The target is a DUF977 family protein from Enterobacteriaceae, possibly just one domain of it.

Target sequence: MEQSLKKRILKYIRIMQPVKLSTLLSDLNIDRESYYAATLFLRQERKIIQAGRFGIFAGDEAYMEWRAKHGRQINNNVP

Starting antibody Fv, numbered sequentially along each chain: VH: QVQLQQSGPDVVRPGVSVKISCKGSGYNFTNSFMHWVKQSHAKSLEWIGVIYPGSSKIKYNQKFKGKAAITVDKSSSTAYLELARLTSEDSAIYYCASAGLDDDVEYWGQGTSVTVSS VL: DIVLTQSPATLSVTPGDSVSLSCRASQTVGYYLHWYQQKSHESPRLLIKYASDKASGIPSRFSGSGSGTDFTLSINSVETEDFGMYFCQQVMNKNYTFGAGTKLELK

Here is the predicted structure of the unmutated complex.
């Protein structure tokens, strides 16, 4: 059950990254509490990266690749 | 049973736009990804992009930015691919494909042939 | 973009033969690689997801292996219905790409 939600959340982020938490919660029809409960270990293991205004990413490698493309002139266009 | 029914073939002149439809049935349209894929005359496959119909959040292949526009109409469970300023390089078969968050099965439309005649 | 190189381009076999199709990525894709079958005049069909997981309804003679940059699709005892094109696709990052395909044909 929680494992199923955890897998759905990770798959959604992998495909839609960068993504705002509000968009994720709306698309998956879950509340913030459920998201944080299901992703606790994913976030601790850095399989999910919450980069503030830049959005949510599926791991360090994805986030670092995104940052390299956007350099120091980061466009805050995360939906 | 899941079905993705695409609009029929189009033969169009260079420089115009075409809009392809993909109607989904037999599954939860708003809780599944919808992908678009181009297959050119060389049989090569190219991923165009993906939309999540709930929020209409879209991710495009960088190559297709400015060429393709993906939209959905949730009330009719229909996804659309619009191709702008067509050239002969756009002549291809275009597929829609859906995959759920929990599903390990992808469903594909039958394909829509677009022919850009000189 | 990540380039996927499939080899051989064409594989001519007799039913009953066992074969292996190769897909090599230009950089690591982990296990984020799918295999598709496309028969003449049909839409692609997902065979293997995430390098080794068979999709629903796929016969046991199909299997996938590999990770990182080198991947293999194996068909044990080819049947006549298996002839067609086979494509690999990487889904590691946002610009998903496909290989050019391997054609499996009757010898």
């Amino acid at each position: 059950m929680e494992q199923s939600l955890k897998k759905r959340i990770l798959k959604y982020i992998r495909i839609m990254q960068p993504v705002k938490l509000s968009t994720l919660l709306s698309d998956l029809n879950i509340d913030r509490e459920s998201y944080y409960a299901a992703t606790l270990f994913l976030r601790q293991e850095r399989k999910i990266i919450q980069a503030g205004r830049f959005g949510i990413f599926a791991g360090d490698e994805a986030y670092m690749e995104w940052r390299a493309k956007h350099g120091r002139q980061i466009n805050n266009n995360v939906p | 049973q899941v079905q993705l029914q695409q609009s029929g073939p189009d033969v169009v002149r260079p420089g115009v736009s075409v809009k392809i439809s993909c109607k989904g049935s037999g599954y939860n349209f708003t809780n599944s990804f919808m992908h678009w894929v181009k297959q050119s005359h060389a049989k090569s496959l190219e991923w165009i992009g993906v939309i999540y119909p709930g929020s209409s959040k879209i991710k495009y292949n960088q190559k297709f930015k400015g060429k393709a526009a993906i939209t959905v109409d949730k009330s009719s469970s229909t996804a659309y691919l619009e191709l702008a300023r067509l050239t002969s390089e756009d002549s291809a078969i275009y597929y829609c494909a859906s995959a759920g968050l929990d599903d390990d099965v992808e469903y594909w439309g039958q394909g829509t042939s677009v022919t850009v005649s000189s | 973009d990540i380039v996927l190189t499939q080899s051989p381009a064409t594989l001519s076999v007799t039913p009953g033969d066992s074969v292996s199709l190769s897909c090599r990525a230009s950089q690591t894709v982990g296990y984020y690689l799918h295999w598709y079958q496309q028969k003449s005049h049909e839409s692609p069909r997902l065979l293997i997801k995430y390098a080794s997981d068979k999709a629903s309804g796929i016969p046991s003679r199909f299997s996938g292996s590999g990770s990182g940059t080198d991947f293999t699709l194996s068909i044990n005892s080819v049947e006549t219905e298996d002839f067609g094109m086979y494509f690999c696709q990487q889904v590691m990052n946002k610009n998903y790409t496909f290989g050019a395909g391997t054609k499996l044909e009757l010898k």

Every structure and binding outcome here is a computed prediction, with no experiment behind it.

Against the starting design, the heavy G54P variant ties on predicted affinity. This CDR-H2 glycine only grazes target D27, and proline makes no lasting contact. Nearby, heavy S55 and K57 lose hydrogen bonds while heavy K59 and D103 gain some, which may even things out. The starting design remains the running best.

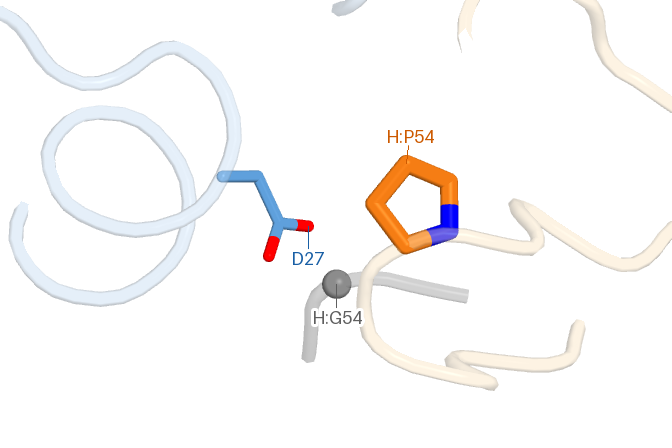
Heavy G54P beside target D27, with the old side chain in gray, the new one in orange and target residues in blue. The close-ups each come from a single predicted structure, whose polar contacts are dashed; the discussion ignores those that don't recur across predictions.

Should the binder carry heavy Y52F and S55G, its affinity for the target is predicted to rise. Both sit in CDR-H2. Without the tyrosine hydroxyl, the ring at heavy 52 still lies against target Y12 and D27 and also reaches L28. Glycine gives up the serine's hydrogen bonds to target D27, but the backbones of heavy S56 and K57 take over. A greasier ring and a more flexible loop may both help, though I can't divide the credit. This pair is carried forward as the running best.

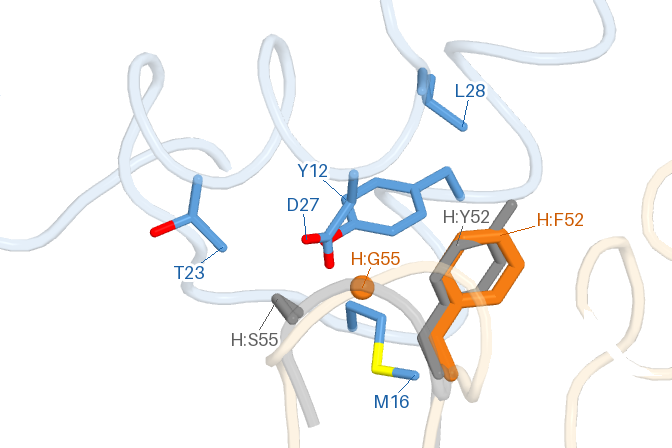
Heavy Y52F and S55G with target Y12, M16, T23, D27 and L28.

Here's my read on heavy F52V with light N95D: probably a large loss in predicted affinity. Valine touches target Y12 and M16 but no longer reaches D27 or L28. In CDR-L3, the asparagine only brushes target K69, and aspartate forms no steady contact despite its complementary charge. Losing the ring is the likelier cause, but the two replacements aren't tested apart.

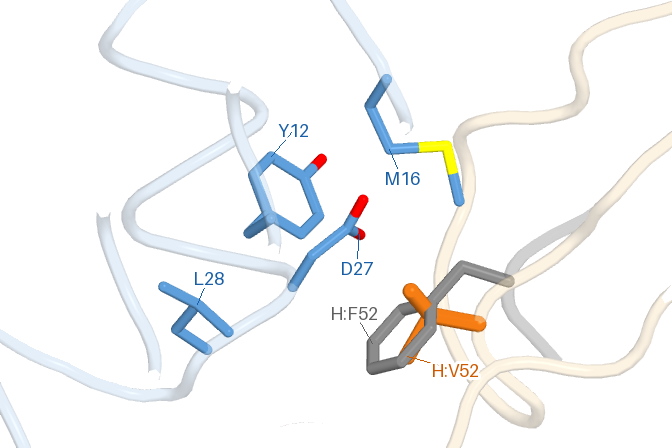
Heavy F52V with target Y12, M16, D27 and L28.

Against the running best, the heavy D102W variant loses heavily on predicted affinity. This CDR-H3 aspartate forms a salt bridge with target R8. Tryptophan rests against target L5 and R8 and hydrogen-bonds to R8 through its backbone, but it has no charge to pair with the arginine. The added surface apparently can't make up for that.

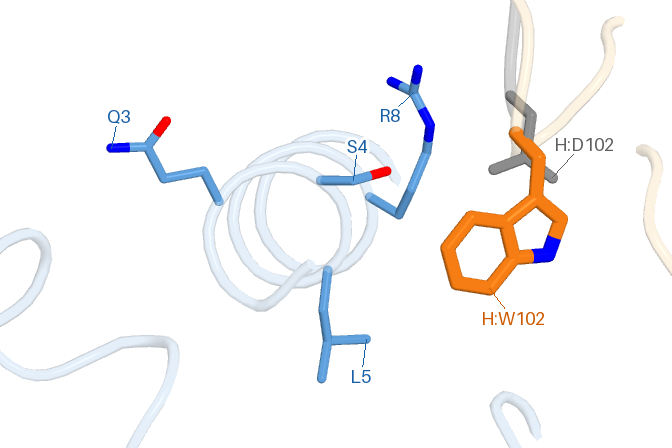
Heavy D102W with target Q3, S4, L5 and R8.

Should the binder carry heavy D102Q and light Y32H, its affinity is expected to fall. Glutamine stays against target R8 but loses the salt bridge. In CDR-L1, the tyrosine both leans on target R14 and hydrogen-bonds to it, while the smaller histidine does neither. The binder weakens its hold on two arginines at once, and either change could account for the drop.

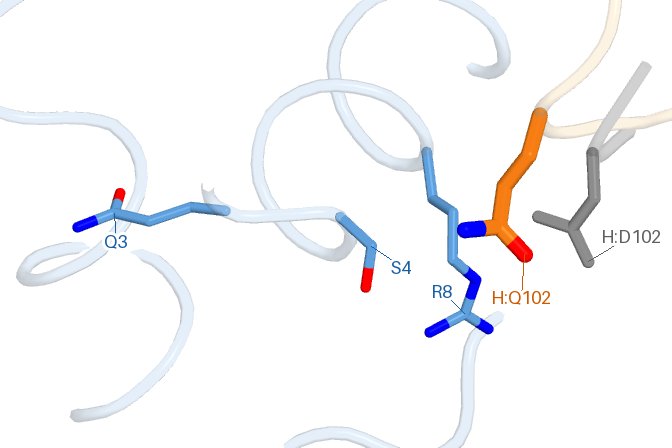
Heavy D102Q with target Q3, S4 and R8.

My read on heavy V50F with G54H is a steep drop in predicted affinity. In CDR-H2, phenylalanine meets the same target residues as valine, I15 and M16, while histidine adds contact with target D27 and a hydrogen bond to the backbone of S26. But the pose shifts, and heavy F33 and F52 both come away from target Y12. The extra bulk seems to push the binder out of its fit.

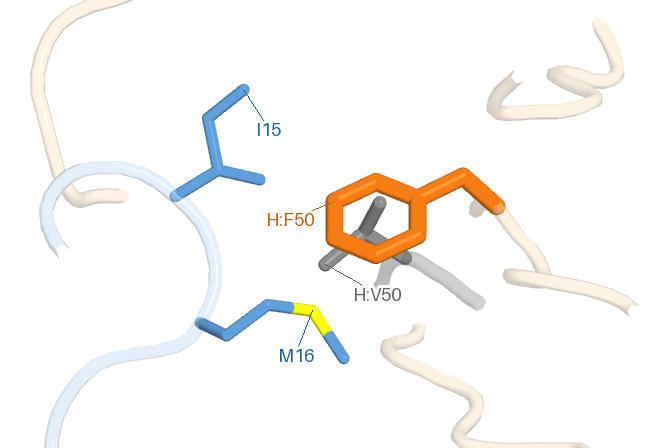
Heavy V50F with target I15 and M16.

The heavy K57T variant ties with the running best on modelled affinity. The long CDR-H2 lysine lies along target M16, V19 and T23 and hydrogen-bonds to the backbone of P18. Threonine keeps the T23 contact and a hydrogen bond to target D27, while heavy K59 picks up the P18 bond at the expense of others. The loop seems able to redistribute its contacts, and the lysine stays.

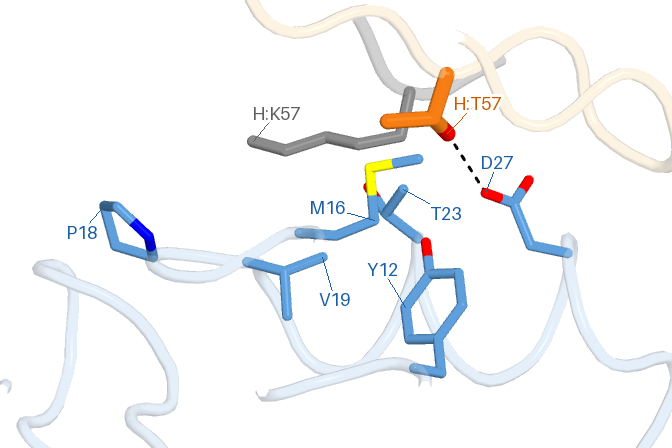
Heavy K57T with target Y12, M16, P18, V19, T23 and D27.

Should the binder carry heavy G54T and light Y32F, its predicted affinity will fall. Threonine gains a hydrogen bond to target D27, but heavy S56 loses its own, and heavy F52 slips off target L28. The phenylalanine at light 32 still rests on target R14 but lacks the hydroxyl to hydrogen-bond with it. That missing bond or a disturbed CDR-H2 could each be responsible.

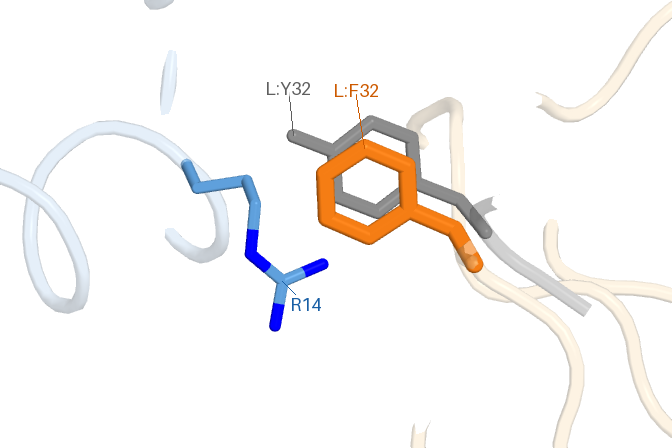
Light Y32F with target R14.

Here's my read on heavy L101V with D104G: probably a major loss in predicted affinity. In the running best, these CDR-H3 residues do different jobs, with the leucine nestled against target R8 and Y12 and the aspartate forming a salt bridge with target K11. The variant shortens one and removes the other's charge. It has no reliable modelled pose, so there are no new contacts to interpret.

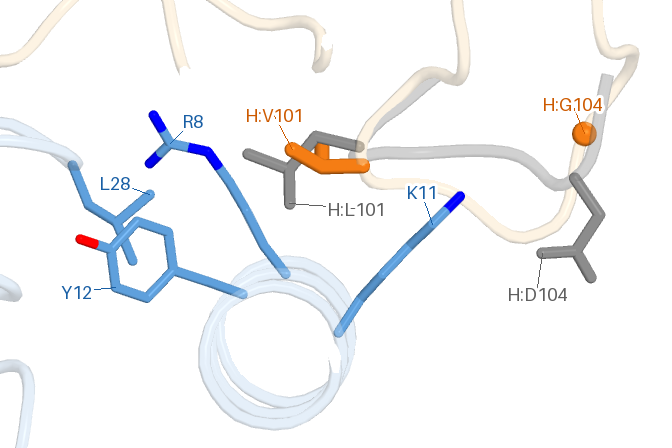
Heavy L101V and D104G with target R8, K11, Y12 and L28.

Against the running best, the heavy F33K variant loses badly on predicted affinity. This CDR-H1 ring covers target Y12, I15 and M16, a largely nonpolar patch on a helix. With lysine there, the binder can't be placed with any confidence. A flexible, charged side chain is presumably a poor substitute for a flat ring on so greasy a surface.

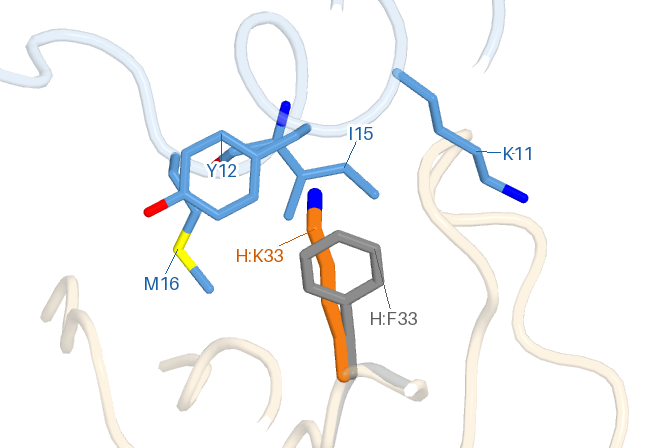
Heavy F33K, laid onto the earlier design's pose, with target K11, Y12, I15 and M16.

Should the binder carry heavy L101Q, its affinity is predicted to fall sharply. Glutamine keeps neither of leucine's contacts with target R8 and Y12. The losses extend to CDR-H2, where heavy V50 leaves target M16 and heavy K57 leaves V19 and T23. This suggests that a nonpolar side chain here helps seat the wider interface.

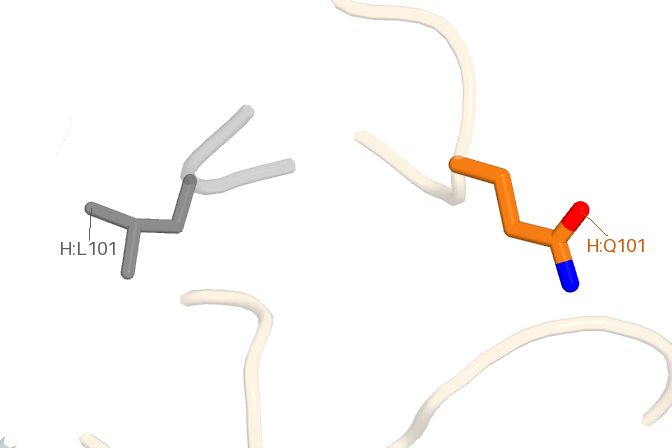
Heavy L101Q, with the old binder laid onto the new pose and no target residue near enough to draw.

For heavy F52I with light N93H, my read is a probable loss in computed affinity. Isoleucine touches target Y12, M16 and D27 but misses L28. In CDR-L3, histidine preserves the asparagine's contact and hydrogen bond with target E65. Neither replacement is isolated, but both variants that trade the ring at heavy 52 for a branched side chain fare worse.

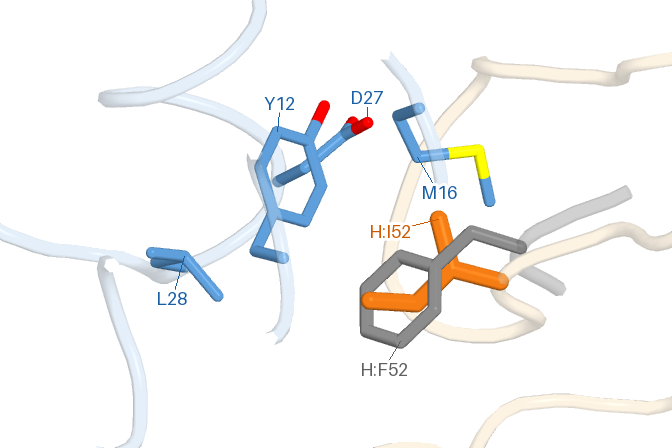
Heavy F52I with target Y12, M16, D27 and L28.

Against the running best, the heavy L101M variant ties on predicted affinity. Methionine lies against target R8 and Y12 just as leucine does. It is close to glutamine in size and shape, so the gap between those two variants points to nonpolar character as what matters. Leucine is kept.

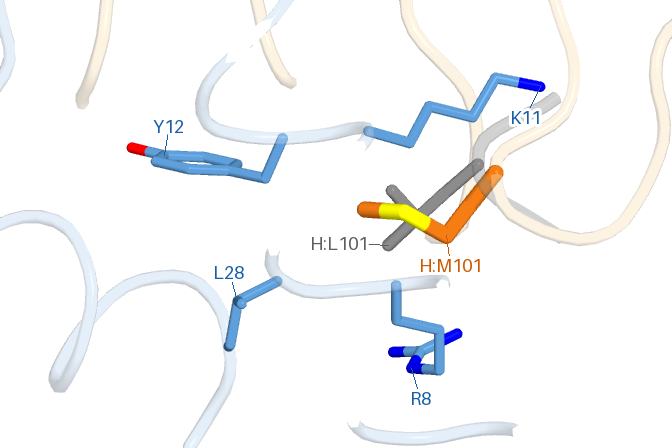
Heavy L101M with target R8, K11, Y12 and L28.

Should the binder carry heavy L101D, its expected affinity will drop a long way. An acid near target R8 and K11 might look attractive, but the aspartate holds no steady contact, and several CDR-H2 contacts disappear too. A new salt bridge from heavy D103 to target K11 doesn't rescue it. The position seems to need a hydrocarbon surface for target Y12 and the stalk of R8.

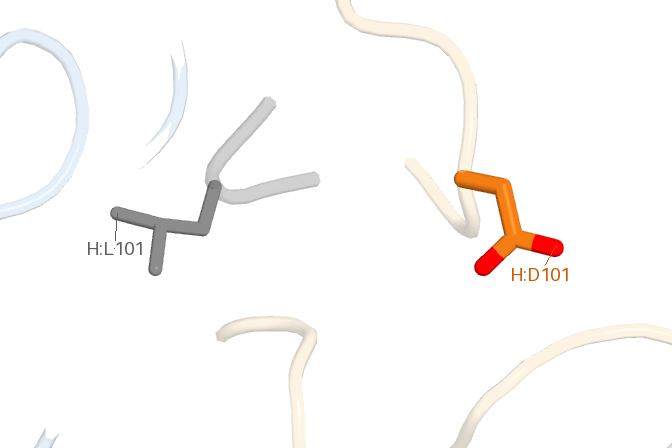
Heavy L101D, with the old binder laid onto the new pose and no target residue within drawing range.

Here's my read on light K94S: probably a gain in predicted affinity. This CDR-L3 lysine rests on target P18, whereas serine only skims target Q17, P18 and W66, so added contact doesn't explain the result. In the starting design the lysine sat near target K69, and removing its positive charge may ease repulsion. The replacement joins the running best.

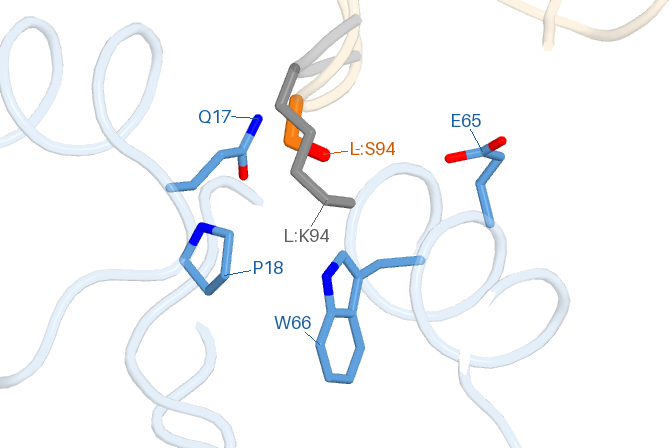
Light K94S with target Q17, P18, E65 and W66.

Against that running best, the light N93S variant wins on predicted affinity. Serine stays in contact with target E65 but loses the asparagine's hydrogen bond, and light D1 comes close to the like charge of E65. These contacts don't account for a gain, though a smaller side chain may let CDR-L3 settle more comfortably. This replacement is carried forward too.

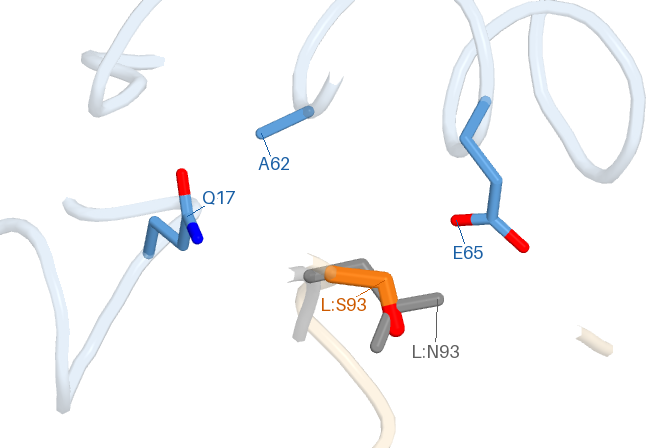
Light N93S with target Q17, A62 and E65.

Should the binder carry heavy L101M and light N95Q, its predicted affinity will hold steady. Leucine now touches only target R8, and methionine adds Y12. Glutamine, like the asparagine before it, just brushes target K69, while light S93 gains a hydrogen bond to target E65. These small shifts bring no clear benefit, so neither replacement is kept.

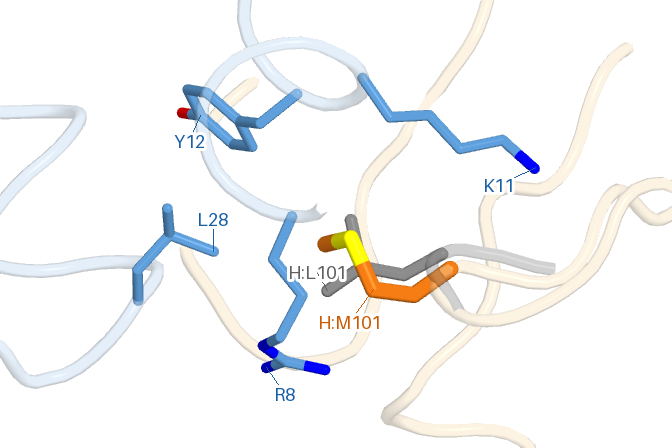
Heavy L101M with target R8, K11, Y12 and L28.

The best design overall carries heavy Y52F and S55G with light N93S and K94S. Its predicted binding is far better than the starting design's, and its interface is modelled with confidence.

Final design: VH: QVQLQQSGPDVVRPGVSVKISCKGSGYNFTNSFMHWVKQSHAKSLEWIGVIFPGGSKIKYNQKFKGKAAITVDKSSSTAYLELARLTSEDSAIYYCASAGLDDDVEYWGQGTSVTVSS VL: DIVLTQSPATLSVTPGDSVSLSCRASQTVGYYLHWYQQKSHESPRLLIKYASDKASGIPSRFSGSGSGTDFTLSINSVETEDFGMYFCQQVMSSNYTFGAGTKLELK

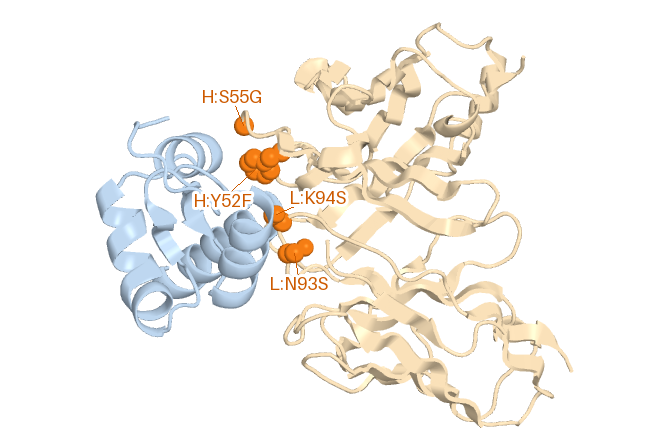
The final complex, with the target in pale blue, the binder in pale orange and the side chains that differ from the start as orange spheres.

The predictions favor a nonpolar center over target Y12, I15 and M16. That means phenylalanine at heavy 33 and 52, a compact valine at heavy 50, and leucine or methionine at heavy 101 beside target R8. Around that center, they favor aspartates at heavy 102 and 104 for target R8 and K11, and tyrosine at light 32 for target R14, although the evidence for heavy 50, heavy 104 and light 32 comes only from paired replacements.

Near target D27, the favored CDR-H2 has glycine at heavy 55 and hydrogen-bonds through the neighboring backbone, with some freedom at heavy 54 and 57. Near target Q17 and E65, small, neutral serines do best at light 93 and 94. The predictions argue against polar or charged side chains in the nonpolar center, against giving up the salt bridge to target R8, and against bulk that adds a local contact but shifts the whole pose.